Biochemist: The binder covers a largely helical, aromatic-rich surface of maltose O-acetyltransferase from Gammaproteobacteria. It is a minibinder of 75 residues.

The target sequence is: MMKKIKDFIQIQLRQRLLSFNVWYLNRFFGTHIDSTARISLKAKIDKRNGDGIYIGEGTYVAFGVAILAHDMCRHLKADVRIGKNCHIGCNSLILPGVTIGDSCIVAAGAVVTKDVPPNTLVAGNPAVVKKEGIQLNRLGIFPKDSLQ

The starting design is: QSFSFAIILMLAFTLAAEIYKKNPDEKYLKLIYNYLKKFDEESLKKFIEAVAEDPPEEFKEDKEFIKKFKEIINQ

Structure prediction before any mutation:
């Protein structure tokens, strides 16, 4: 019973911190992150072009993800746009100027160098399409029926 | 503002809101404020002002807490 209460409090506190973090990124770095998106506290969001970072509703960005919205070699800003209900897997890298469509999975450790069409799973370095026609719910989770 | 201090502020603000909900006494807000200001008072004030100006969605039920916390800045 005490373990279950402790776990519940930890989950609620973490959910509040993740929601607060979205507000913080938007308010202090000018990002355009939907309030329902969840960004790991350990994700790296490019604050040098925060105004160029768009993340849609229900998208989850896992730990160690790096979203780069400027090209340091050319001193250019290149906006990054991520659609709705995506799962951006841990330790992946999203390069400047990339657009990721709705309901996409970026596999853990992937390096996304080009646009990703909606409803698509990509993996690897450079990331390539591994599966098409996927549909995701909030936070990039497969619908319960589709797991059968 | 470093990202580390921002996390501390978010955590402290979240916990302070929970304490105030259970015991709406500005004494605890003053204690929290006085402790945090020792690290960086300017950043703390800016953070509280930002929350008051444009409250996060999850704090829209905590308007009295935010109001009282902002009042402490002006003392």
């Amino acid at each position: 019973m005490m373990k279950k209460i402790k776990d519940f409090i930890q989950i609620q506190l973490r959910q509040r911190l993740l929601s607060f973090n979205v507000w913080y990124l938007n308010r202090f770095f000018g990002t355009h992150i939907d309030s329902t998106a969840r960004i790991s506290l350990k994700a790296k969001i490019d604050k040098r072009n925060g105004d160029g970072i768009y993340i849609g509703e229900g998208t989850y960005v896992a730990f160690g993800v790096a979203i780069l919205a400027h090209d340091m070699c050319r001193h250019l800003k290149a906006d990054v746009r991520i659609g709705k209900n995506c799962h951006i897997g841990c330790n992946s890298l999203i390069l400047p100027g990339v657009t990721i469509g709705d309901s996409c999975i970026v596999a853990a450790g992937a390096v996304v160098t080009k646009d990703v069409p909606p409803n698509t799973l990509v993996a690897g370095n450079p990331a390539v399409v591994k599966k098409e026609g996927i549909q995701l719910n909030r936070l990039g989770i497969f619908p319960k029926d589709s797991l059968q | 503002q470093s990202f580390s201090f921002a996390i501390i502020l978010m955590l402290a603000f979240t916990l302070a809101a929970e304490i105030y909900k259970k015991n709406p006494d500005e004494k605890y807000l003053k204690l929290i404020y006085n402790y945090l200001k020792k690290f960086d008072e300017e950043s703390l004030k800016k953070f509280i002002e930002a929350v008051a100006e444009d409250p996060p969605e999850e704090f829209k039920e905590d308007k009295e807490f935010i109001k009282k916390f902002k009042e402490i800045i002006n003392q």

How do they fit together?

Structural biologist: The target presents L13, L17, F20, W23, Y24 and F28, flanked by the positive charges of R16 and R27. The binder meets them with helix 1, helix 3 and the loop after helix 3. All structures and shifts in binding here are computed, and no measurement has confirmed them.

Biochemist: The opening round is F13K, in binder helix 1. What happens?

Structural biologist: Predicted affinity falls sharply. Binder F13 lies against target F20, and with lysine there the complex cannot be modelled reliably. A charge is probably a poor substitute for a nonpolar neighbour of that ring. The starting design remains the incumbent, the best so far.

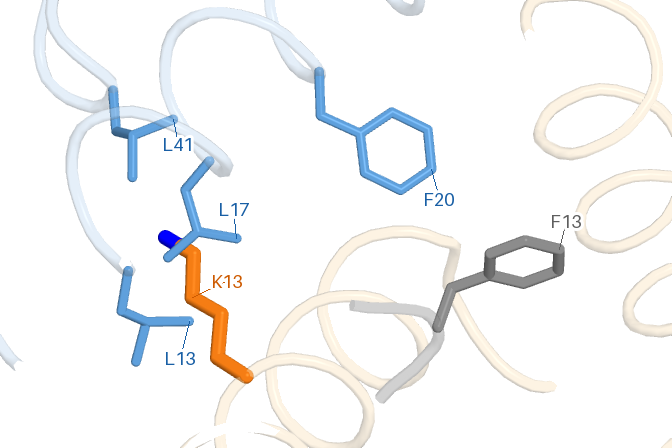
F13K overlaid on the earlier pose near target L13, L17, F20 and L41, with the old side chain gray, the new one orange and target residues blue. In every panel, a dashed line is a polar contact in that particular model; some don't hold up in repeat predictions, and the text doesn't count them.

Biochemist: What about L15I/P56S/F59Y, one change in helix 1 and two in the loop?

Structural biologist: Predicted binding is much weaker. I15 loses the leucine's hold on target L13. S56 still touches target F20 and W23, while Y59 keeps F20 and adds R16. Serine may leave the loop more flexible than proline does, but the three effects cannot be separated.

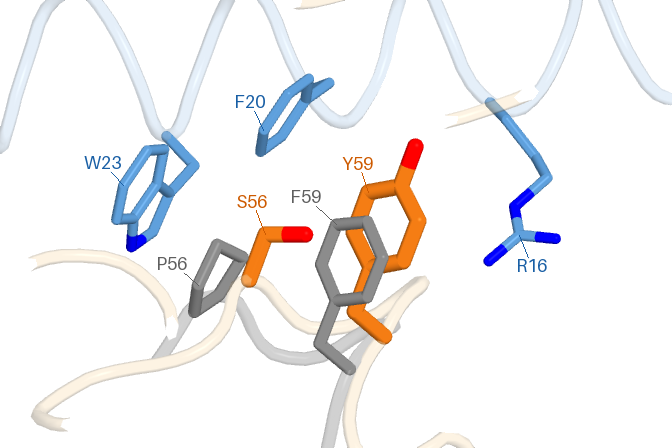
F59Y and P56S with target R16, F20 and W23.

Biochemist: And Q1S/A50K/P56L?

Structural biologist: That comes out far behind in the prediction, with no trustworthy binding arrangement. Q1, at the binder's N-terminus, has no consistent contact to lose. A50, in helix 3, nestles against target W23, R27 and F28, where lysine could bring both crowding and charge repulsion. The proline is also gone, so the blame is uncertain.

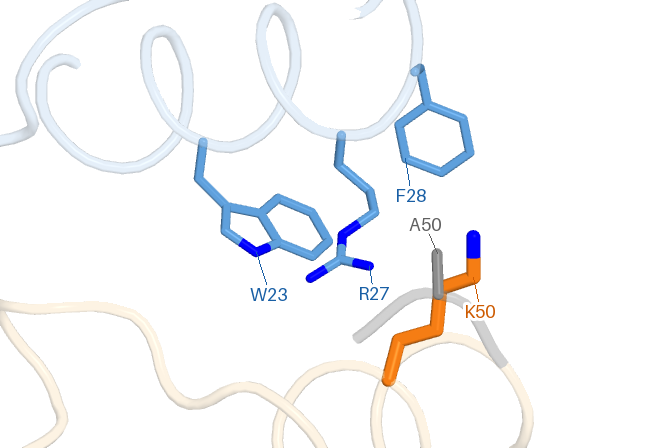
A50K beside target W23, R27 and F28.

Biochemist: How does P56L fare alone?

Structural biologist: It is expected to reduce affinity greatly, and again the binder's placement is uncertain. Leucine is hydrophobic, so that property is evidently not enough beside target F20 and W23. I infer that proline's compact ring or its restraint on the backbone matters. This change could account for the previous result by itself.

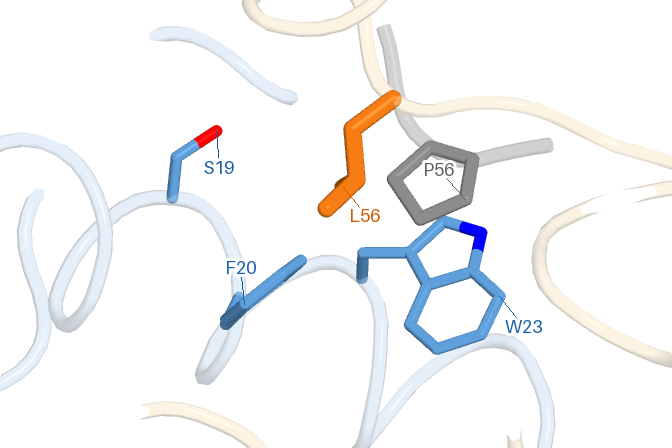
P56L with target S19, F20 and W23.

Biochemist: Back in helix 1, what does L11I do?

Structural biologist: Predicted affinity is essentially level. Leucine touches target L13 and L17, whereas isoleucine reaches only L17. This position's contact with L13 seems dispensable. The incumbent stays.

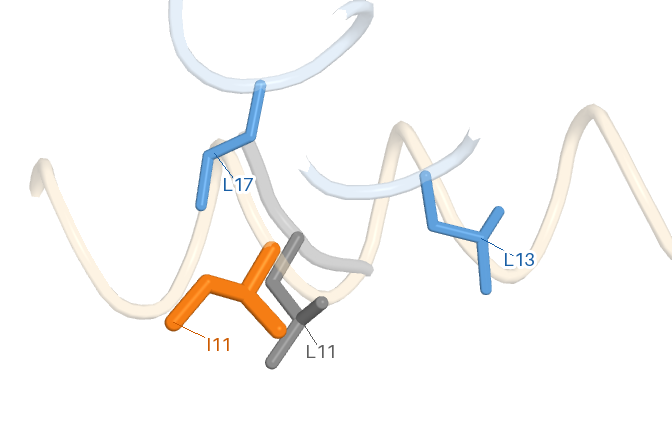
L11I near target L13 and L17.

Biochemist: Next is F3H/F47L/A50L, at the N-terminal loop and helix 3.

Structural biologist: Predicted binding is weaker. Position 3 trades a glancing contact with target L41 for one with Y24. L47 retains target F20 but gives up W23 and F28, and L50 keeps W23 and F28 but loses R27. This round cannot tell us which of those matters.

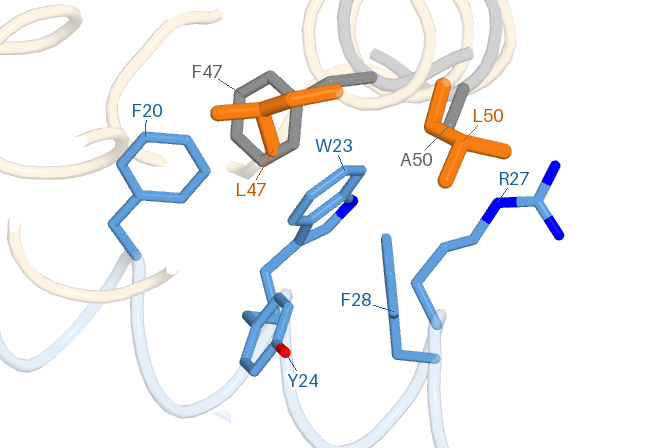
A50L and F47L among target F20, W23, Y24, R27 and F28.

Biochemist: Where does A6M/P56V/E58T land?

Structural biologist: Far behind the incumbent in the prediction. M6, in helix 1, still meets target Y24, and V56 still meets F20 and W23. In the loop, T58 loses the glutamate's hydrogen bond to target S19 but has a backbone hydrogen bond with R16. Binder M10 also leaves N21, and F47 leaves W23 and F28. Losing the proline may unsettle the fit, though it isn't isolated here.

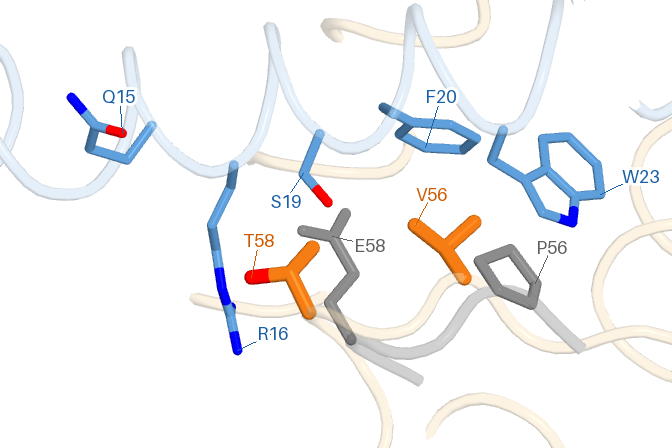
E58T and P56V with target R16, S19, F20 and W23.

Biochemist: What about F47L on its own?

Structural biologist: Predicted affinity rises, and this becomes the incumbent. Phenylalanine touches target F20, W23 and F28, while leucine touches only F20. Elsewhere, binder F3 gains target K42, and E58 loses its hydrogen bond to S19. The contacts don't readily explain the gain; perhaps a smaller side chain lets helix 3 settle more comfortably. It also suggests that the F3H/F47L/A50L loss involves its other changes.

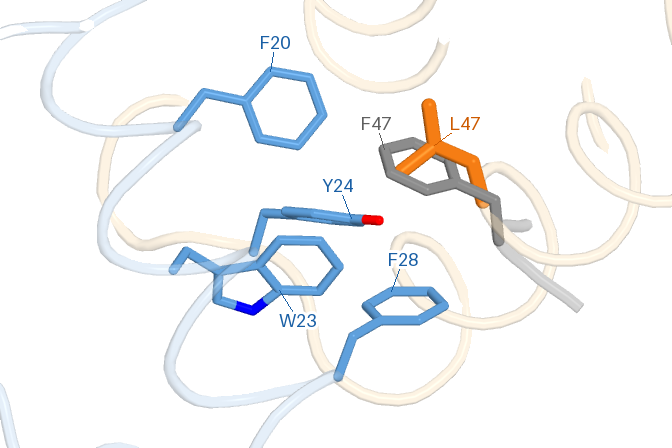
F47L facing target F20, W23, Y24 and F28.

Biochemist: With L47 in place, how does T14V/K21R/V51M do?

Structural biologist: Predicted affinity drops. In helix 1, V14 keeps target L13 and R16, and R21 leaves a positive charge near R16, as lysine does. In helix 3, M51 keeps F20 and W23. Neighbouring contacts shift: binder L47 regains W23 and F28, L11 loses L13, and F59 loses R16. None of this identifies a cause.

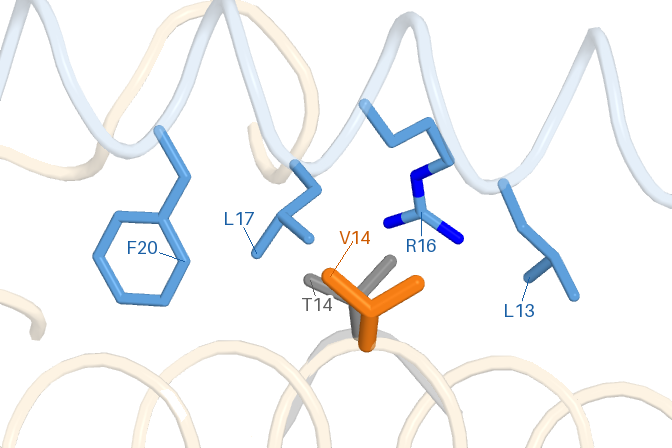
T14V with target L13, R16, L17 and F20.

Biochemist: And the single loop change E58Y?

Structural biologist: It is expected to reduce affinity. In the incumbent, E58 touches target S19 and F20, with backbone hydrogen bonds involving R16 and F20. Tyrosine rests against R16 and S19 but makes neither bond. Its bulky ring may keep the loop from sitting as closely.

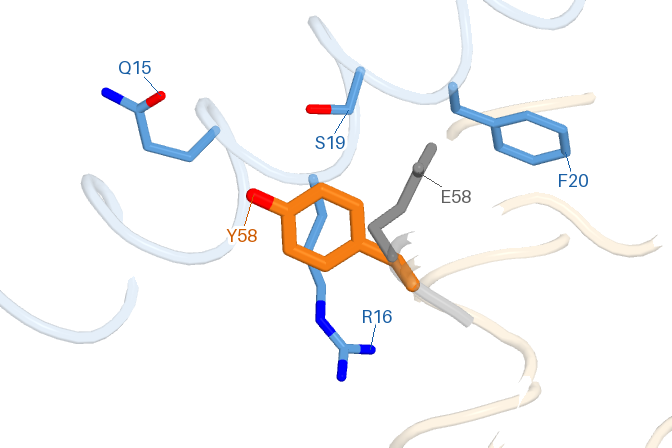
E58Y near target Q15, R16, S19 and F20.

Biochemist: What comes of M10Q/K21R/E58A?

Structural biologist: It comes out ahead in the prediction, and all three changes carry forward. Q10, in helix 1, preserves methionine's contacts with target F20, N21 and Y24 and adds a hydrogen bond to N21, a natural pairing of amides. A58 keeps only the backbone hydrogen bond with R16, and R21 still sits near that like charge. Binder L47 gains Y24, while L11 loses L13. The amide pairing is a plausible contributor, but the credit belongs to the set.

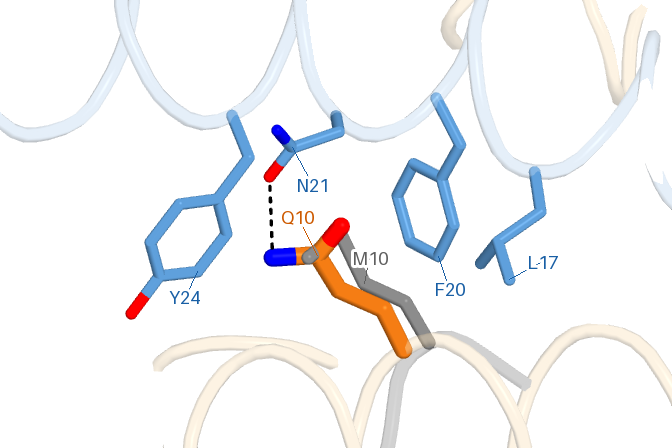
M10Q with target L17, F20, N21 and Y24.

Biochemist: Then Q10M/L47F/V51M, which includes two returns to starting residues?

Structural biologist: Predicted binding is weaker than the incumbent's. M10 gives up the hydrogen bond to target N21. F47 adds W23 and F28, and M51 touches the same rings as valine. Binder F3 loses target L41, and F59 loses R16. That fits a preference for Q10 and L47, although V51M could contribute too.

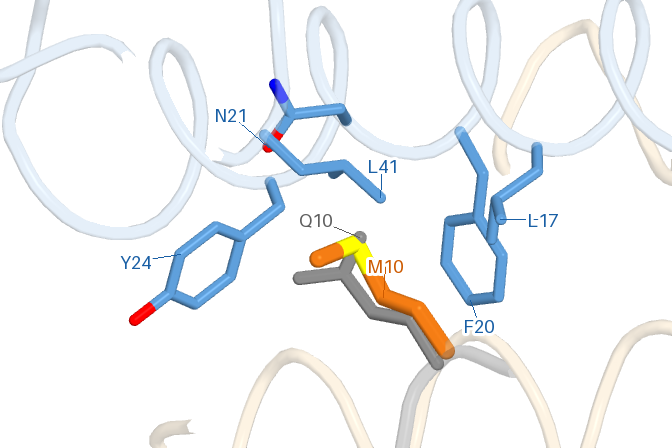
Q10M beside target L17, F20, N21, Y24 and L41.

Biochemist: What does E53Q do in helix 3?

Structural biologist: Predicted affinity hardly moves. The salt bridge with target R27 becomes a hydrogen bond, so a neutral polar partner seems to serve about as well as a charged one. The incumbent keeps E53.

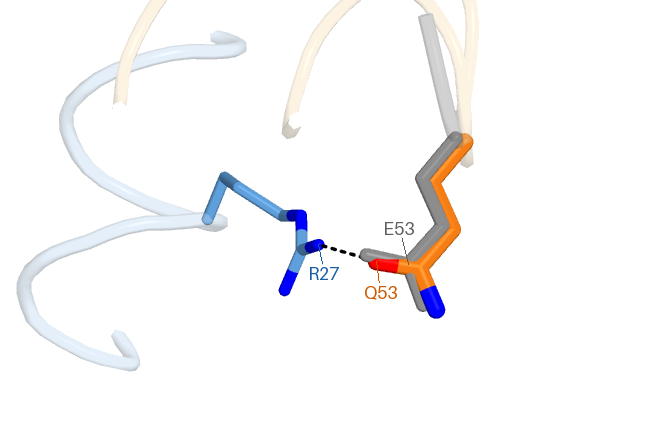
E53Q next to target R27.

Biochemist: And F13L in helix 1?

Structural biologist: The prediction is roughly a tie, so F13 stays. Leucine maintains the contact with target F20. Binder L47 picks up F28 and A58 picks up F20, while F59 loses R16. Taken with F13K, this suggests the position needs a hydrophobic side chain, though not necessarily an aromatic one.

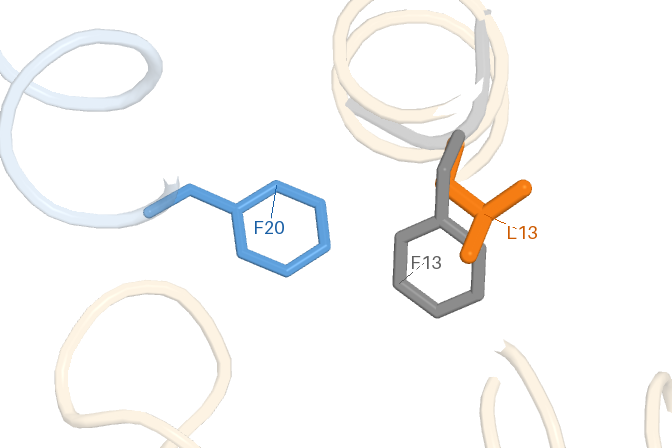
F13L against target F20.

Biochemist: How about E18D/E53Q/P56E?

Structural biologist: Predicted affinity falls a long way. D18, in helix 1, preserves the salt bridge with target R16, but Q53 now only grazes R27. E56 keeps F20 and W23 and hydrogen bonds to S19, while binder A58 loses its backbone bond with R16 and F3 loses L41. Since E53Q alone is neutral, I suspect the proline replacement, without clearing E18D.

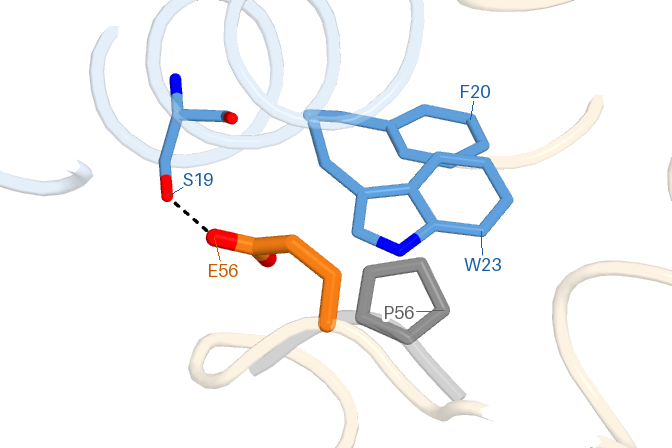
P56E with target S19, F20 and W23.

Biochemist: What is the result for F3L/E53D/P56F?

Structural biologist: Much weaker predicted binding, with no dependable model of the complex. In the incumbent, F3 lies against target L41 and K42, E53 pairs with R27, and P56 meets F20 and W23. I can't describe their replacements' contacts. The loss matches the other proline substitutions, but says little about F3L or E53D individually.

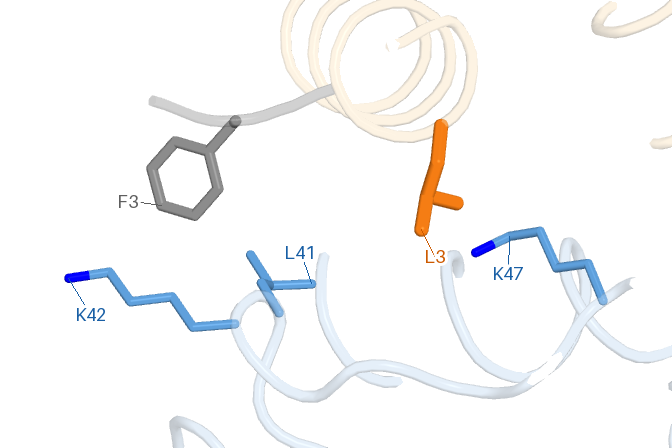
F3L overlaid on the earlier pose near target L41, K42 and K47.

Biochemist: Next, A50V/A58L/F59Y?

Structural biologist: It comes out behind in the prediction. V50 retains target W23, R27 and F28. L58 keeps the backbone bond with R16 and adds S19 and F20, while Y59 keeps F20 but loses R16. The salt bridge to R27 passes from binder E53 to D54. Each new side chain is larger, so crowding is possible, but no single change is shown to be responsible.

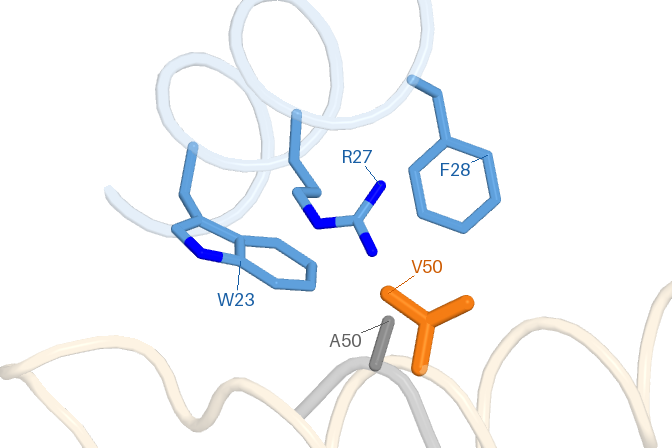
A50V among target W23, R27 and F28.

Biochemist: How does A6Y/L47M/P56Y compare?

Structural biologist: It is expected to reduce affinity substantially. Y6 extends beyond target Y24 to F29 and K47, M47 keeps F20 and Y24, and Y56 adds S19 to F20 and W23. However, the binder shifts on the target, and its D54 loses a backbone hydrogen bond with W23. The two tyrosines may gain their contacts at the expense of the overall fit.

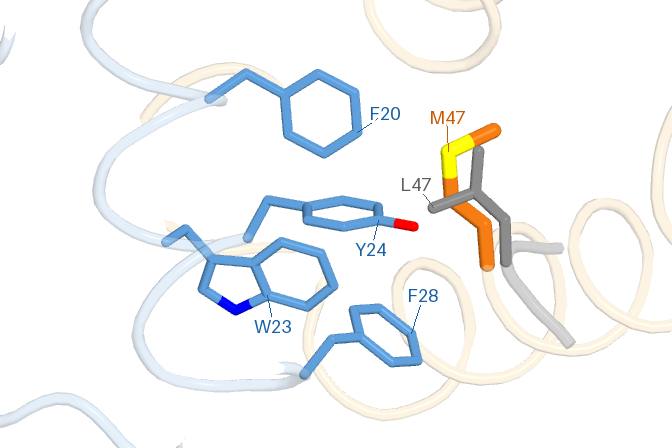
L47M with target F20, W23, Y24 and F28.

Biochemist: And Q1D, at the N-terminus?

Structural biologist: Predicted binding is about the same, and the incumbent stands. Q1 touches target K42, whereas aspartate forms no lasting contact despite its complementary charge. The terminus may be too mobile to hold a salt bridge.

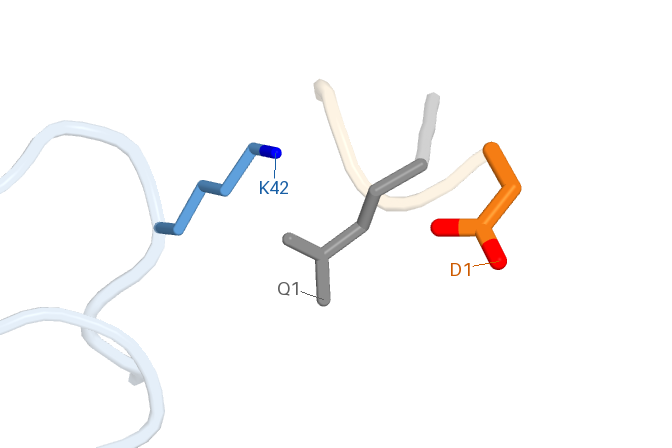
Q1D near target K42.

Biochemist: Which design is best overall?

Structural biologist: The one carrying M10Q/K21R/F47L/E58A. Its predicted binding is much stronger than the starting design's, and its interface is modelled with confidence.

Its sequence is: QSFSFAIILQLAFTLAAEIYRKNPDEKYLKLIYNYLKKFDEESLKKLIEAVAEDPPEAFKEDKEFIKKFKEIINQ

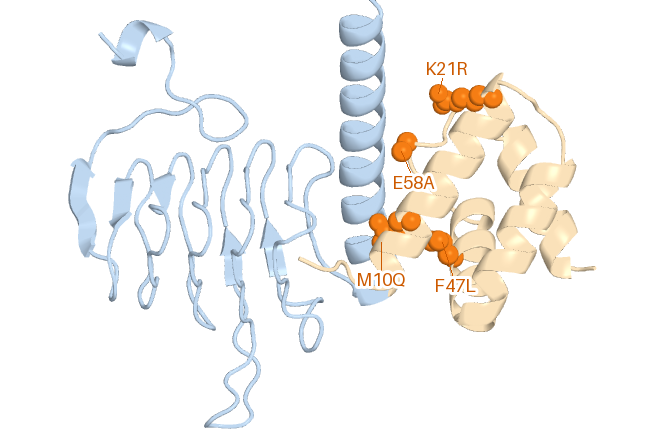
The final complex, with the target pale blue, the binder pale orange and side chains that differ from the start as orange spheres.

Biochemist: So what does this target want from a binder?

Structural biologist: The predictions favor close, mostly nonpolar cover for target F20 and W23. Binder F13, L47, V51, P56 and F59 surround F20, and A50, V51 and P56 meet W23. Proline is the clearest preference at 56: every variant without it falls far behind, though only leucine is tested alone. Position 47 prefers leucine to phenylalanine, and position 13 accepts phenylalanine or leucine.

Around that core, the favored design has Q10 hydrogen bonding to target N21, acidic E18 and D62 pairing with R16, and backbone hydrogen bonds at 54 and 58. Glutamate or glutamine at 53 suits R27. The support for Q10 and A58 comes from combined changes, as does the case for keeping A50 small.

The predictions argue against replacing P56, putting lysine at 13 or putting tyrosine at 58. They also caution against adding bulk merely to touch more of the target, since here a wider reach often accompanies weaker predicted binding.